Mutating a nanobody against a DUF2867 domain-containing protein

Our target was a DUF2867 domain-containing protein from Actinomycetes, possibly a single domain of it. The site consisted of a short helix, the loops on either side, and some neighbouring strands.

The target sequence: MTDPVARPRVADRVRHIPVPPAAHALSTLPRIDYENAVLAEPDPAPDRTALRWARAVLEDADAETRQALTQGWTSLGLALAPAGSDGHVLGWRVRGSTPDAVLLAADATRGLRGELLFQRAQGTLLLACFIRLDDDAARALWAQVESHHPQVMHRLLEQAVSRAT

The starting nanobody: QVKLQQSGGGLVQPGGSLRLSCAASESISGPYQMGWYRQAPGNQRELVATISSSGFLMYADSVKGRFTISRDNAKNTVYLQMNNLEPGDTAVYYCNLRVVVSRSGRKDYWGQGTQVTVSS

Folding the sequences together gives this model.
Amino acid sequence: MTDPVARPRVADRVRHIPVPPAAHALSTLPRIDYENAVLAEPDPAPDRTALRWARAVLEDADAETRQALTQGWTSLGLALAPAGSDGHVLGWRVRGSTPDAVLLAADATRGLRGELLFQRAQGTLLLACFIRLDDDAARALWAQVESHHPQVMHRLLEQAVSRAT
Amino acid sequence: QVKLQQSGGGLVQPGGSLRLSCAASESISGPYQMGWYRQAPGNQRELVATISSSGFLMYADSVKGRFTISRDNAKNTVYLQMNNLEPGDTAVYYCNLRVVVSRSGRKDYWGQGTQVTVSS
């Protein structure tokens, strides 16, 4: 049995990046007030569509994580569908889907709109978040979570990659 | 300054079909999204269908399965085929081109709009 080149650990294969221009172009928001992206390089990379990855990241998270995400999103005023709704991923509406990309959206009840983008390419998985803030109340709500948001995204993606490899 | 030339639209009976087109005055070399939004009186402008420079398609749930967006790169033109039209599709349809111009900046170009009326 031959041993291939040693793989990086999961933590080394998930990193923050600037949102790539091609991913940024997919947002339907008329203005983006906050954006963040995390890139994973799973090894081996399962043969999954972007939609399957979105479900693996959000719906296959443990119950405590799913509850915390849903409570946080609802507190920000994002309108989520009930869990398990057709055409949704953990309450986020599927705006568009191809094998390589899925855009999830949640409408505002309180002036904060959000999108989540999952995109696969050449053995990588990108998770990007786009936020629009329509008024001072939405900005104040977002300010409470903004500093920790990148780490939440990183941990979500890291855990999903760990489950898949 | 990119200009968008819209064509198509008009009055049609329920169950009918229309095809809209939108031609950009020049090719776009960077990432972009192009397609259609619509606005009925008293409502906000809503996404109908878009296609990205990489071929990523998005449709509003209300039109999925009935509308098809496509692109002819040689003509810098997108088309919206609207089949099985319903009275709820009555609106002014606006072509949109959204171009990435910086890391986090985007510029929108809009057509003048064309009326689509679905009425028996």

Every structure here was predicted, and every verdict on binding was computed from those structures rather than measured. Numbering runs sequentially along each chain, without an antibody scheme. In each round, the running best nanobody received one or two mutations.

1. We began with F56K and R106I. In CDR2, F56 lay against target L26, G96 to T98 and A101 to L103. In CDR3, R106 touched target H24 and I32 and hydrogen-bonded to the backbone of S27 and L29. Relative to the starting design, the pair was predicted to strongly disfavor complex formation, and was dropped. No reliable pose emerged. Lysine probably suited the largely nonpolar patch poorly, and isoleucine could not make arginine's hydrogen bonds, but their effects could not be separated.

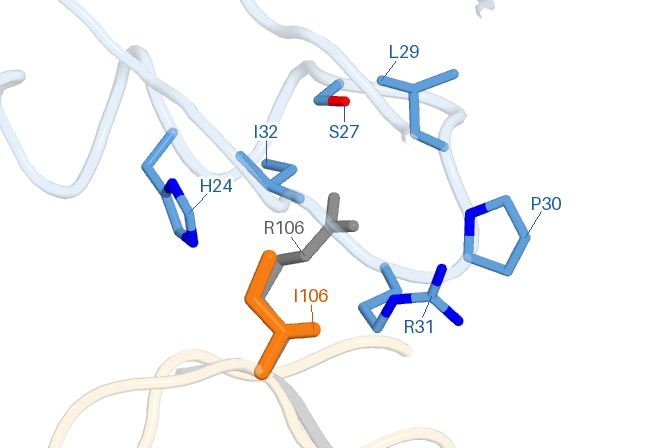
R106I, laid onto the earlier design's pose near target H24, S27, L29 and I32, with the old side chain gray, the new one orange and target residues blue. These views use one predicted model apiece and draw its polar contacts as dashes; the text counts only contacts that most of the models share.

2. Next came Q33I in CDR1, where glutamine hydrogen-bonded to the backbone of target A25 and L26. The mutation was classed as neutral for predicted affinity and was not kept. Isoleucine only grazed A25; elsewhere, binder R103 met target P18 and binder M58 left target L103. The glutamine's hydrogen bonds appeared dispensable.

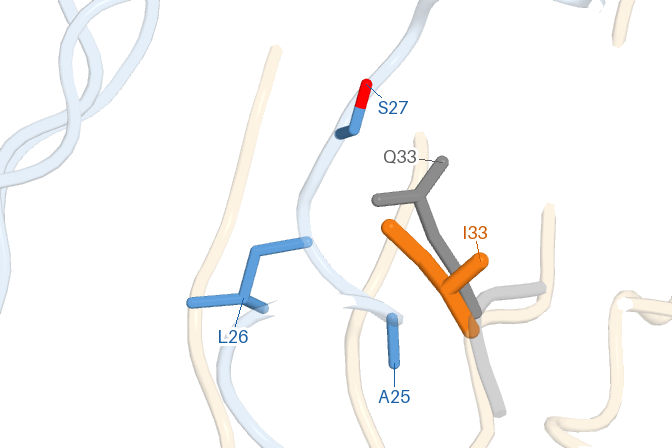
Q33I beside target A25, L26 and S27.

3. Q33M replaced the same glutamine and its bonds to target A25 and L26. Judged against the running best, it conferred improved predicted binding, and was carried forward. Methionine rested against target L26, although binder L47 lost target T28. Its long, flexible side chain plausibly reached a hydrophobic partner that the shorter, branched isoleucine could not.

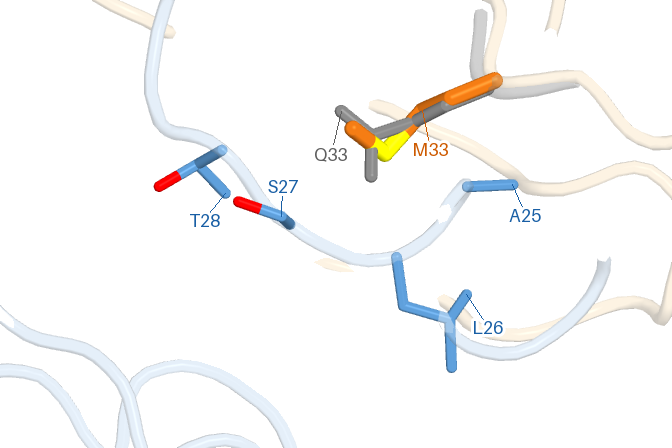
Q33M with target A25, L26, S27 and T28.

4. M58V changed a CDR2 residue that touched target T28, R95 and L103. Grafting it onto the running best improved the modelled grip, so it joined Q33M. Valine kept T28 and R95. Meanwhile, binder L47 regained target T28, binder D61 formed a salt bridge with target R93, and binder V100 reached target P21. The smaller side chain may have let the surrounding surface settle closer.

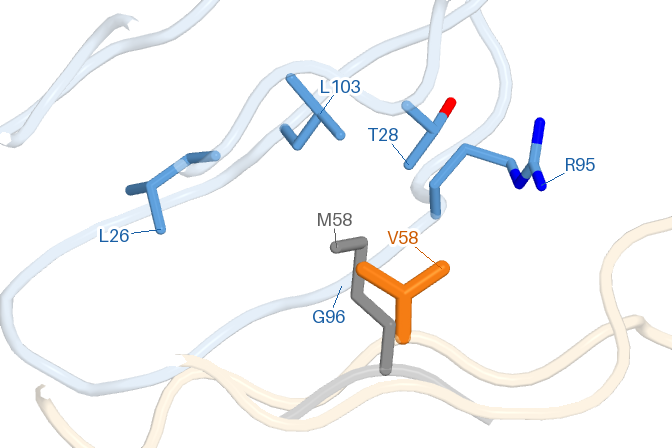
M58V among target T28, R95 and L103.

5. This round paired F56G with V100A. F56 covered target L26 and the patch around G96 and L103, while V100, in CDR3, touched target P21 and A25. Predicted binding was severely impaired, and neither mutation was kept. The nanobody could not be placed with confidence. Both changes removed hydrophobic surface, a likely cause, though neither was tested alone.

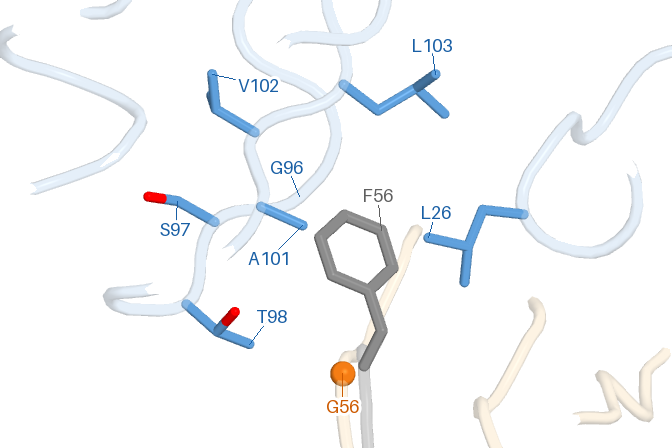
F56G facing target L26, G96 to T98 and A101 to L103.

6. R103P altered a CDR3 arginine that by then leaned on target P18. Relative to the running best, it seemed to leave predicted complex formation unaffected, and arginine stayed. Proline merely brushed target H24 and E35, and binder V58 lost target R95. The P18 contact was apparently worth little.

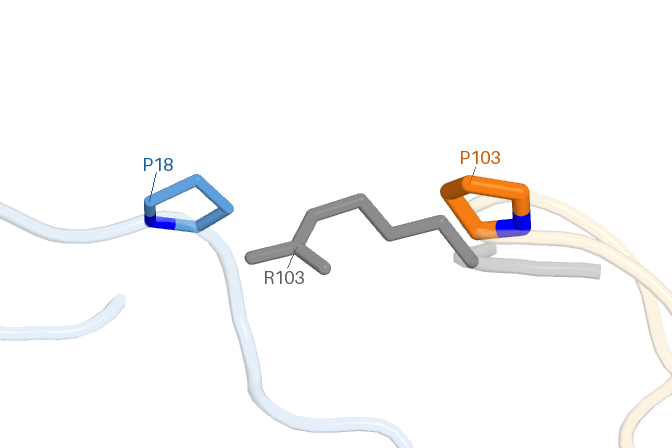
R103P next to target P18.

7. Y59N and R98L came together. Y59, in CDR2, skimmed target R95, while R98, in CDR3, hydrogen-bonded to the backbone of target L29. The prediction classed this mutant as strongly affinity-reducing, and it was discarded. N59 still skimmed R95, but L98 had no consistent partner, and binder L47 lost target T28. Leucine's side chain cannot donate a hydrogen bond, which offered one explanation, although a cost from Y59N could not be excluded.

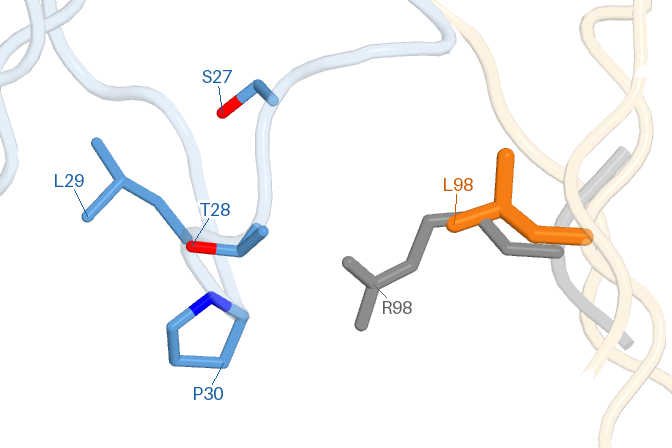
R98L beside the target loop from S27 to P30.

8. P31V changed the CDR1 proline that sat against P21 and A22 of the target helix. Judged against the running best, it conferred greatly diminished binding in the model, so proline remained. Valine held P21 but not A22, and binder M33 lost target L26, while binder K64 gained a hydrogen bond to the backbone of target V94. That pattern suggested a shift in how the nanobody sat.

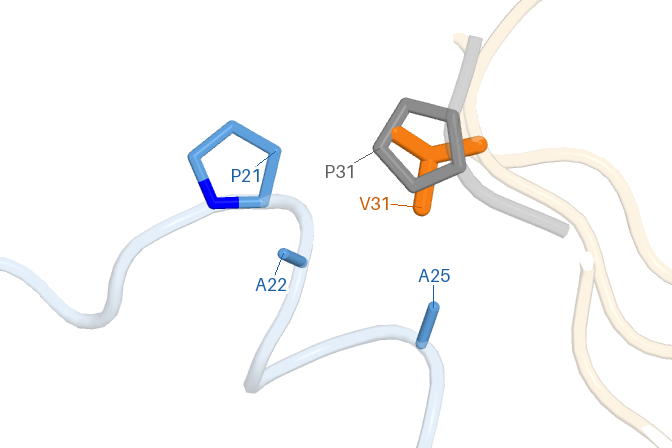
P31V with target P21, A22 and A25.

9. P31W put a large aromatic residue at the same spot against target P21 and A22. Grafting it onto the running best left the predicted grip about the same, and it was not adopted. Tryptophan kept both contacts. There was evidently room for bulk, and its ring may have stood in for proline's.

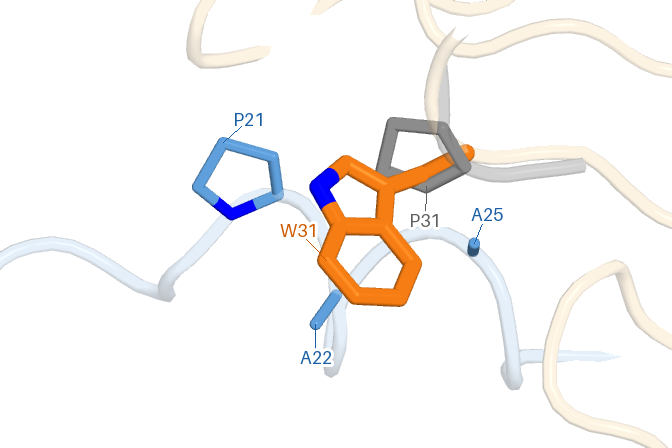
P31W with target P21, A22 and A25.

10. S104K concerned a CDR3 serine that by this stage only grazed target H24 and E35. Computed binding was preserved, and the running best stood. Lysine made the same faint contacts and no salt bridge with E35, so having an opposite charge nearby was apparently not enough.

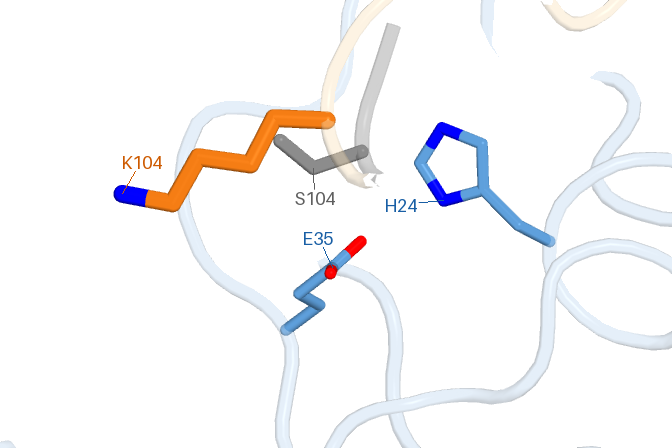
S104K near target H24 and E35.

11. G30N and G105R replaced glycines in CDR1 and CDR3, neither in regular contact with the target. Relative to the running best, the pair was predicted to favor complex formation, and both were carried forward. N30 still had no lasting contact and R105 just brushed target H24, but binder V100 now also pressed against H24. Replacing flexible glycines may have steadied the loops, though the contacts explained little and neither mutation could be credited alone.

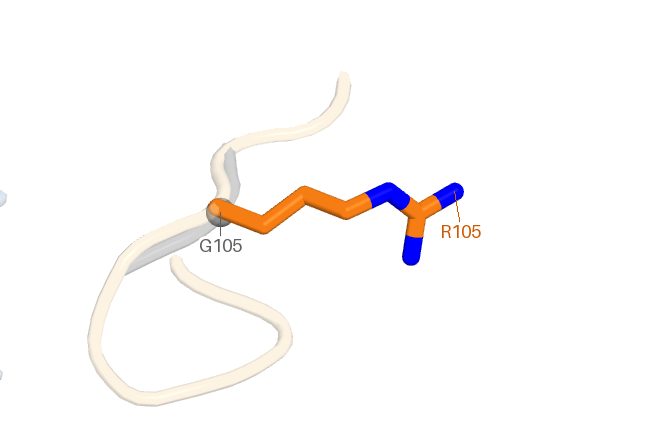
G105R, with no target residue close enough to be drawn.

12. L57V shortened a CDR2 residue lying at the edge of target R95 and G96. Its predicted classification was affinity-neutral, and leucine was retained. Valine was equally peripheral, while binder F56 lost target T98 and binder V100 lost target H24. Neither of those contacts therefore seemed essential.

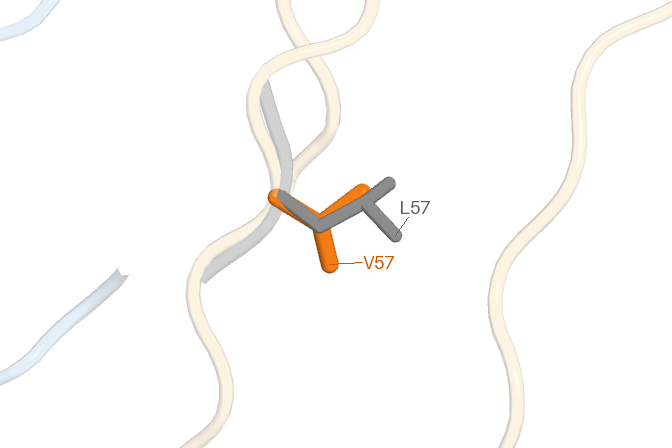
L57V, with no target residue near enough to appear.

13. R106Y replaced the arginine that lay against target H24 and I32 and bonded to the backbone of S27 and L29. Judged against the running best, it conferred diminished predicted binding, and was set aside. Tyrosine still touched H24 and I32, but hydrogen-bonded to the backbone of H24 instead. Its single hydroxyl probably could not replace a guanidinium group bridging the target loop's carbonyls.

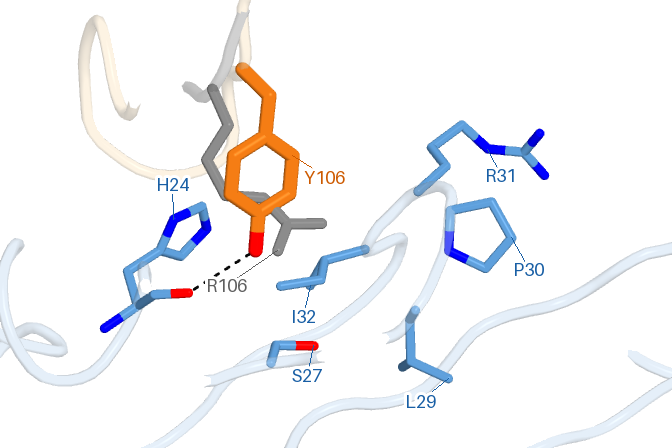
R106Y among target H24, S27, L29 and I32.

14. R103A trimmed away the side chain resting on target P18. Grafted onto the running best, it left the computed grip essentially unchanged, and was not taken up. Alanine made no persistent contact, which again suggested that this position contributed little.

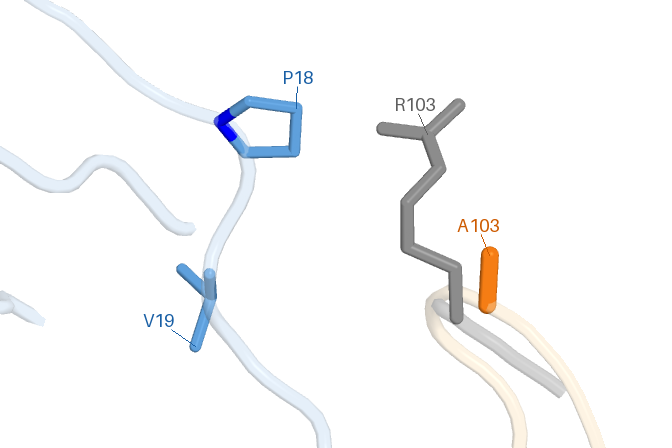
R103A near target P18 and V19.

15. R98K and S104T were tried together. R98 bonded to the backbone of target L29, and S104 lightly touched target H24 and E35. Binding was predicted to be badly impaired, and both were dropped. Lysine only grazed target L29 and P30, without the hydrogen bond, and threonine grazed H24. Because position 104 had tolerated lysine, suspicion fell on the loss of R98's reach and bonding geometry, but that remained an inference.

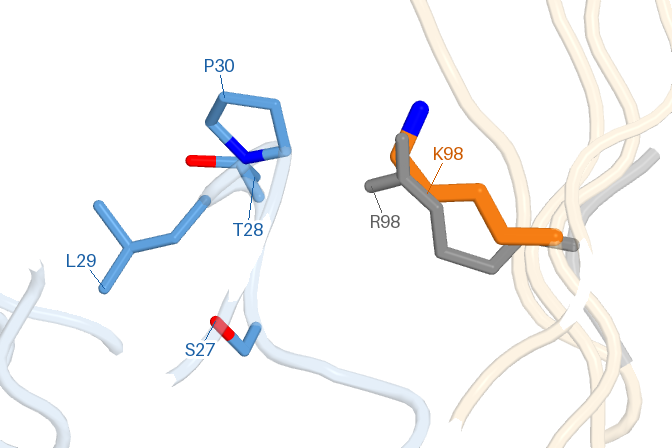
R98K beside target S27, T28, L29 and P30.

16. R103Y exchanged the arginine on target P18 for an aromatic ring. Relative to the running best, it seemed to make no difference to modelled complex formation, and was not kept. Tyrosine spread across target P18, V19 and P21. Extra contact at this rim of the site apparently bought nothing.

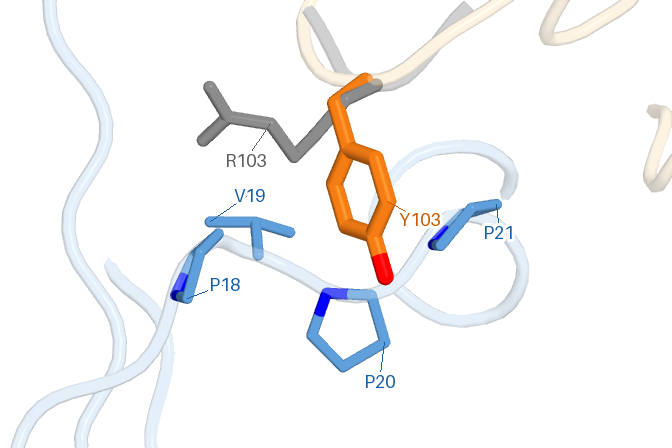
R103Y along target P18 to P21.

17. P31M returned to the proline against target P21 and A22. The mutant was classed as sharply reducing predicted affinity, and proline stayed. Methionine touched both residues, just as the tolerated tryptophan had, so the contacts did not explain the loss.

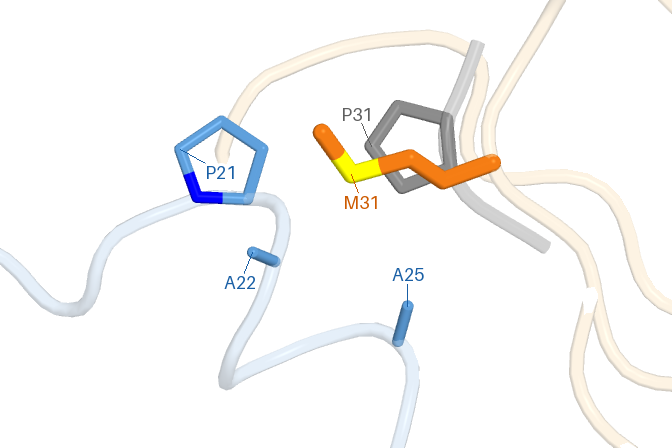
P31M with target P21, A22 and A25.

The best design overall carried Q33M, M58V, G30N and G105R. Its interface was modelled with confidence, and it was predicted to bind far better than the starting nanobody.

Its sequence: QVKLQQSGGGLVQPGGSLRLSCAASESISNPYMMGWYRQAPGNQRELVATISSSGFLVYADSVKGRFTISRDNAKNTVYLQMNNLEPGDTAVYYCNLRVVVSRSRRKDYWGQGTQVTVSS

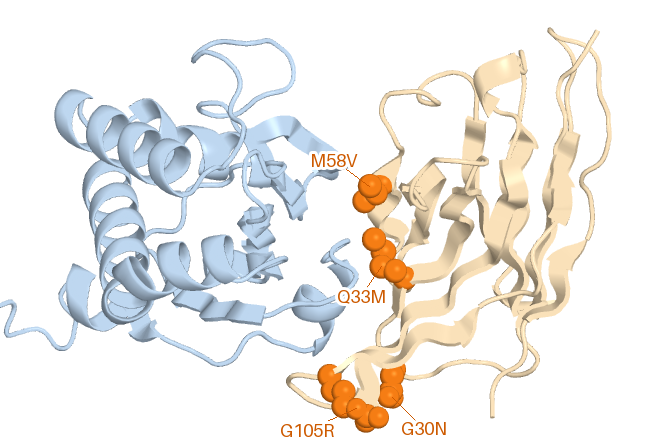
The whole final complex, with the target pale blue, the binder pale orange and the side chains that differ from the start as orange spheres.

So what did this target want from a binder? The predictions favored hydrophobic cover for its helix and strands: binder F56 over target L26 and the patch around G96 and L103, methionine at binder position 33 reaching L26, and binder V100 along the helix. They favored a compact valine at binder position 58, accompanied by framework L47 on target T28 and framework D61 paired with target R93. At binder position 31, facing target P21 and A22, proline or tryptophan served.

For the target loop's backbone, the predictions favored arginines at binder positions 98 and 106, the first bonding to L29 and the second to S27 and L29. They also preferred binder N30 and R105, as a pair, to glycines, and were indifferent to the single changes tried at binder positions 57, 103 and 104.

The predictions argued against valine or methionine at binder position 31 and tyrosine at 106. They also cautioned against replacing binder F56 or R98, even with lysine for the arginine, although that evidence came only from paired mutations.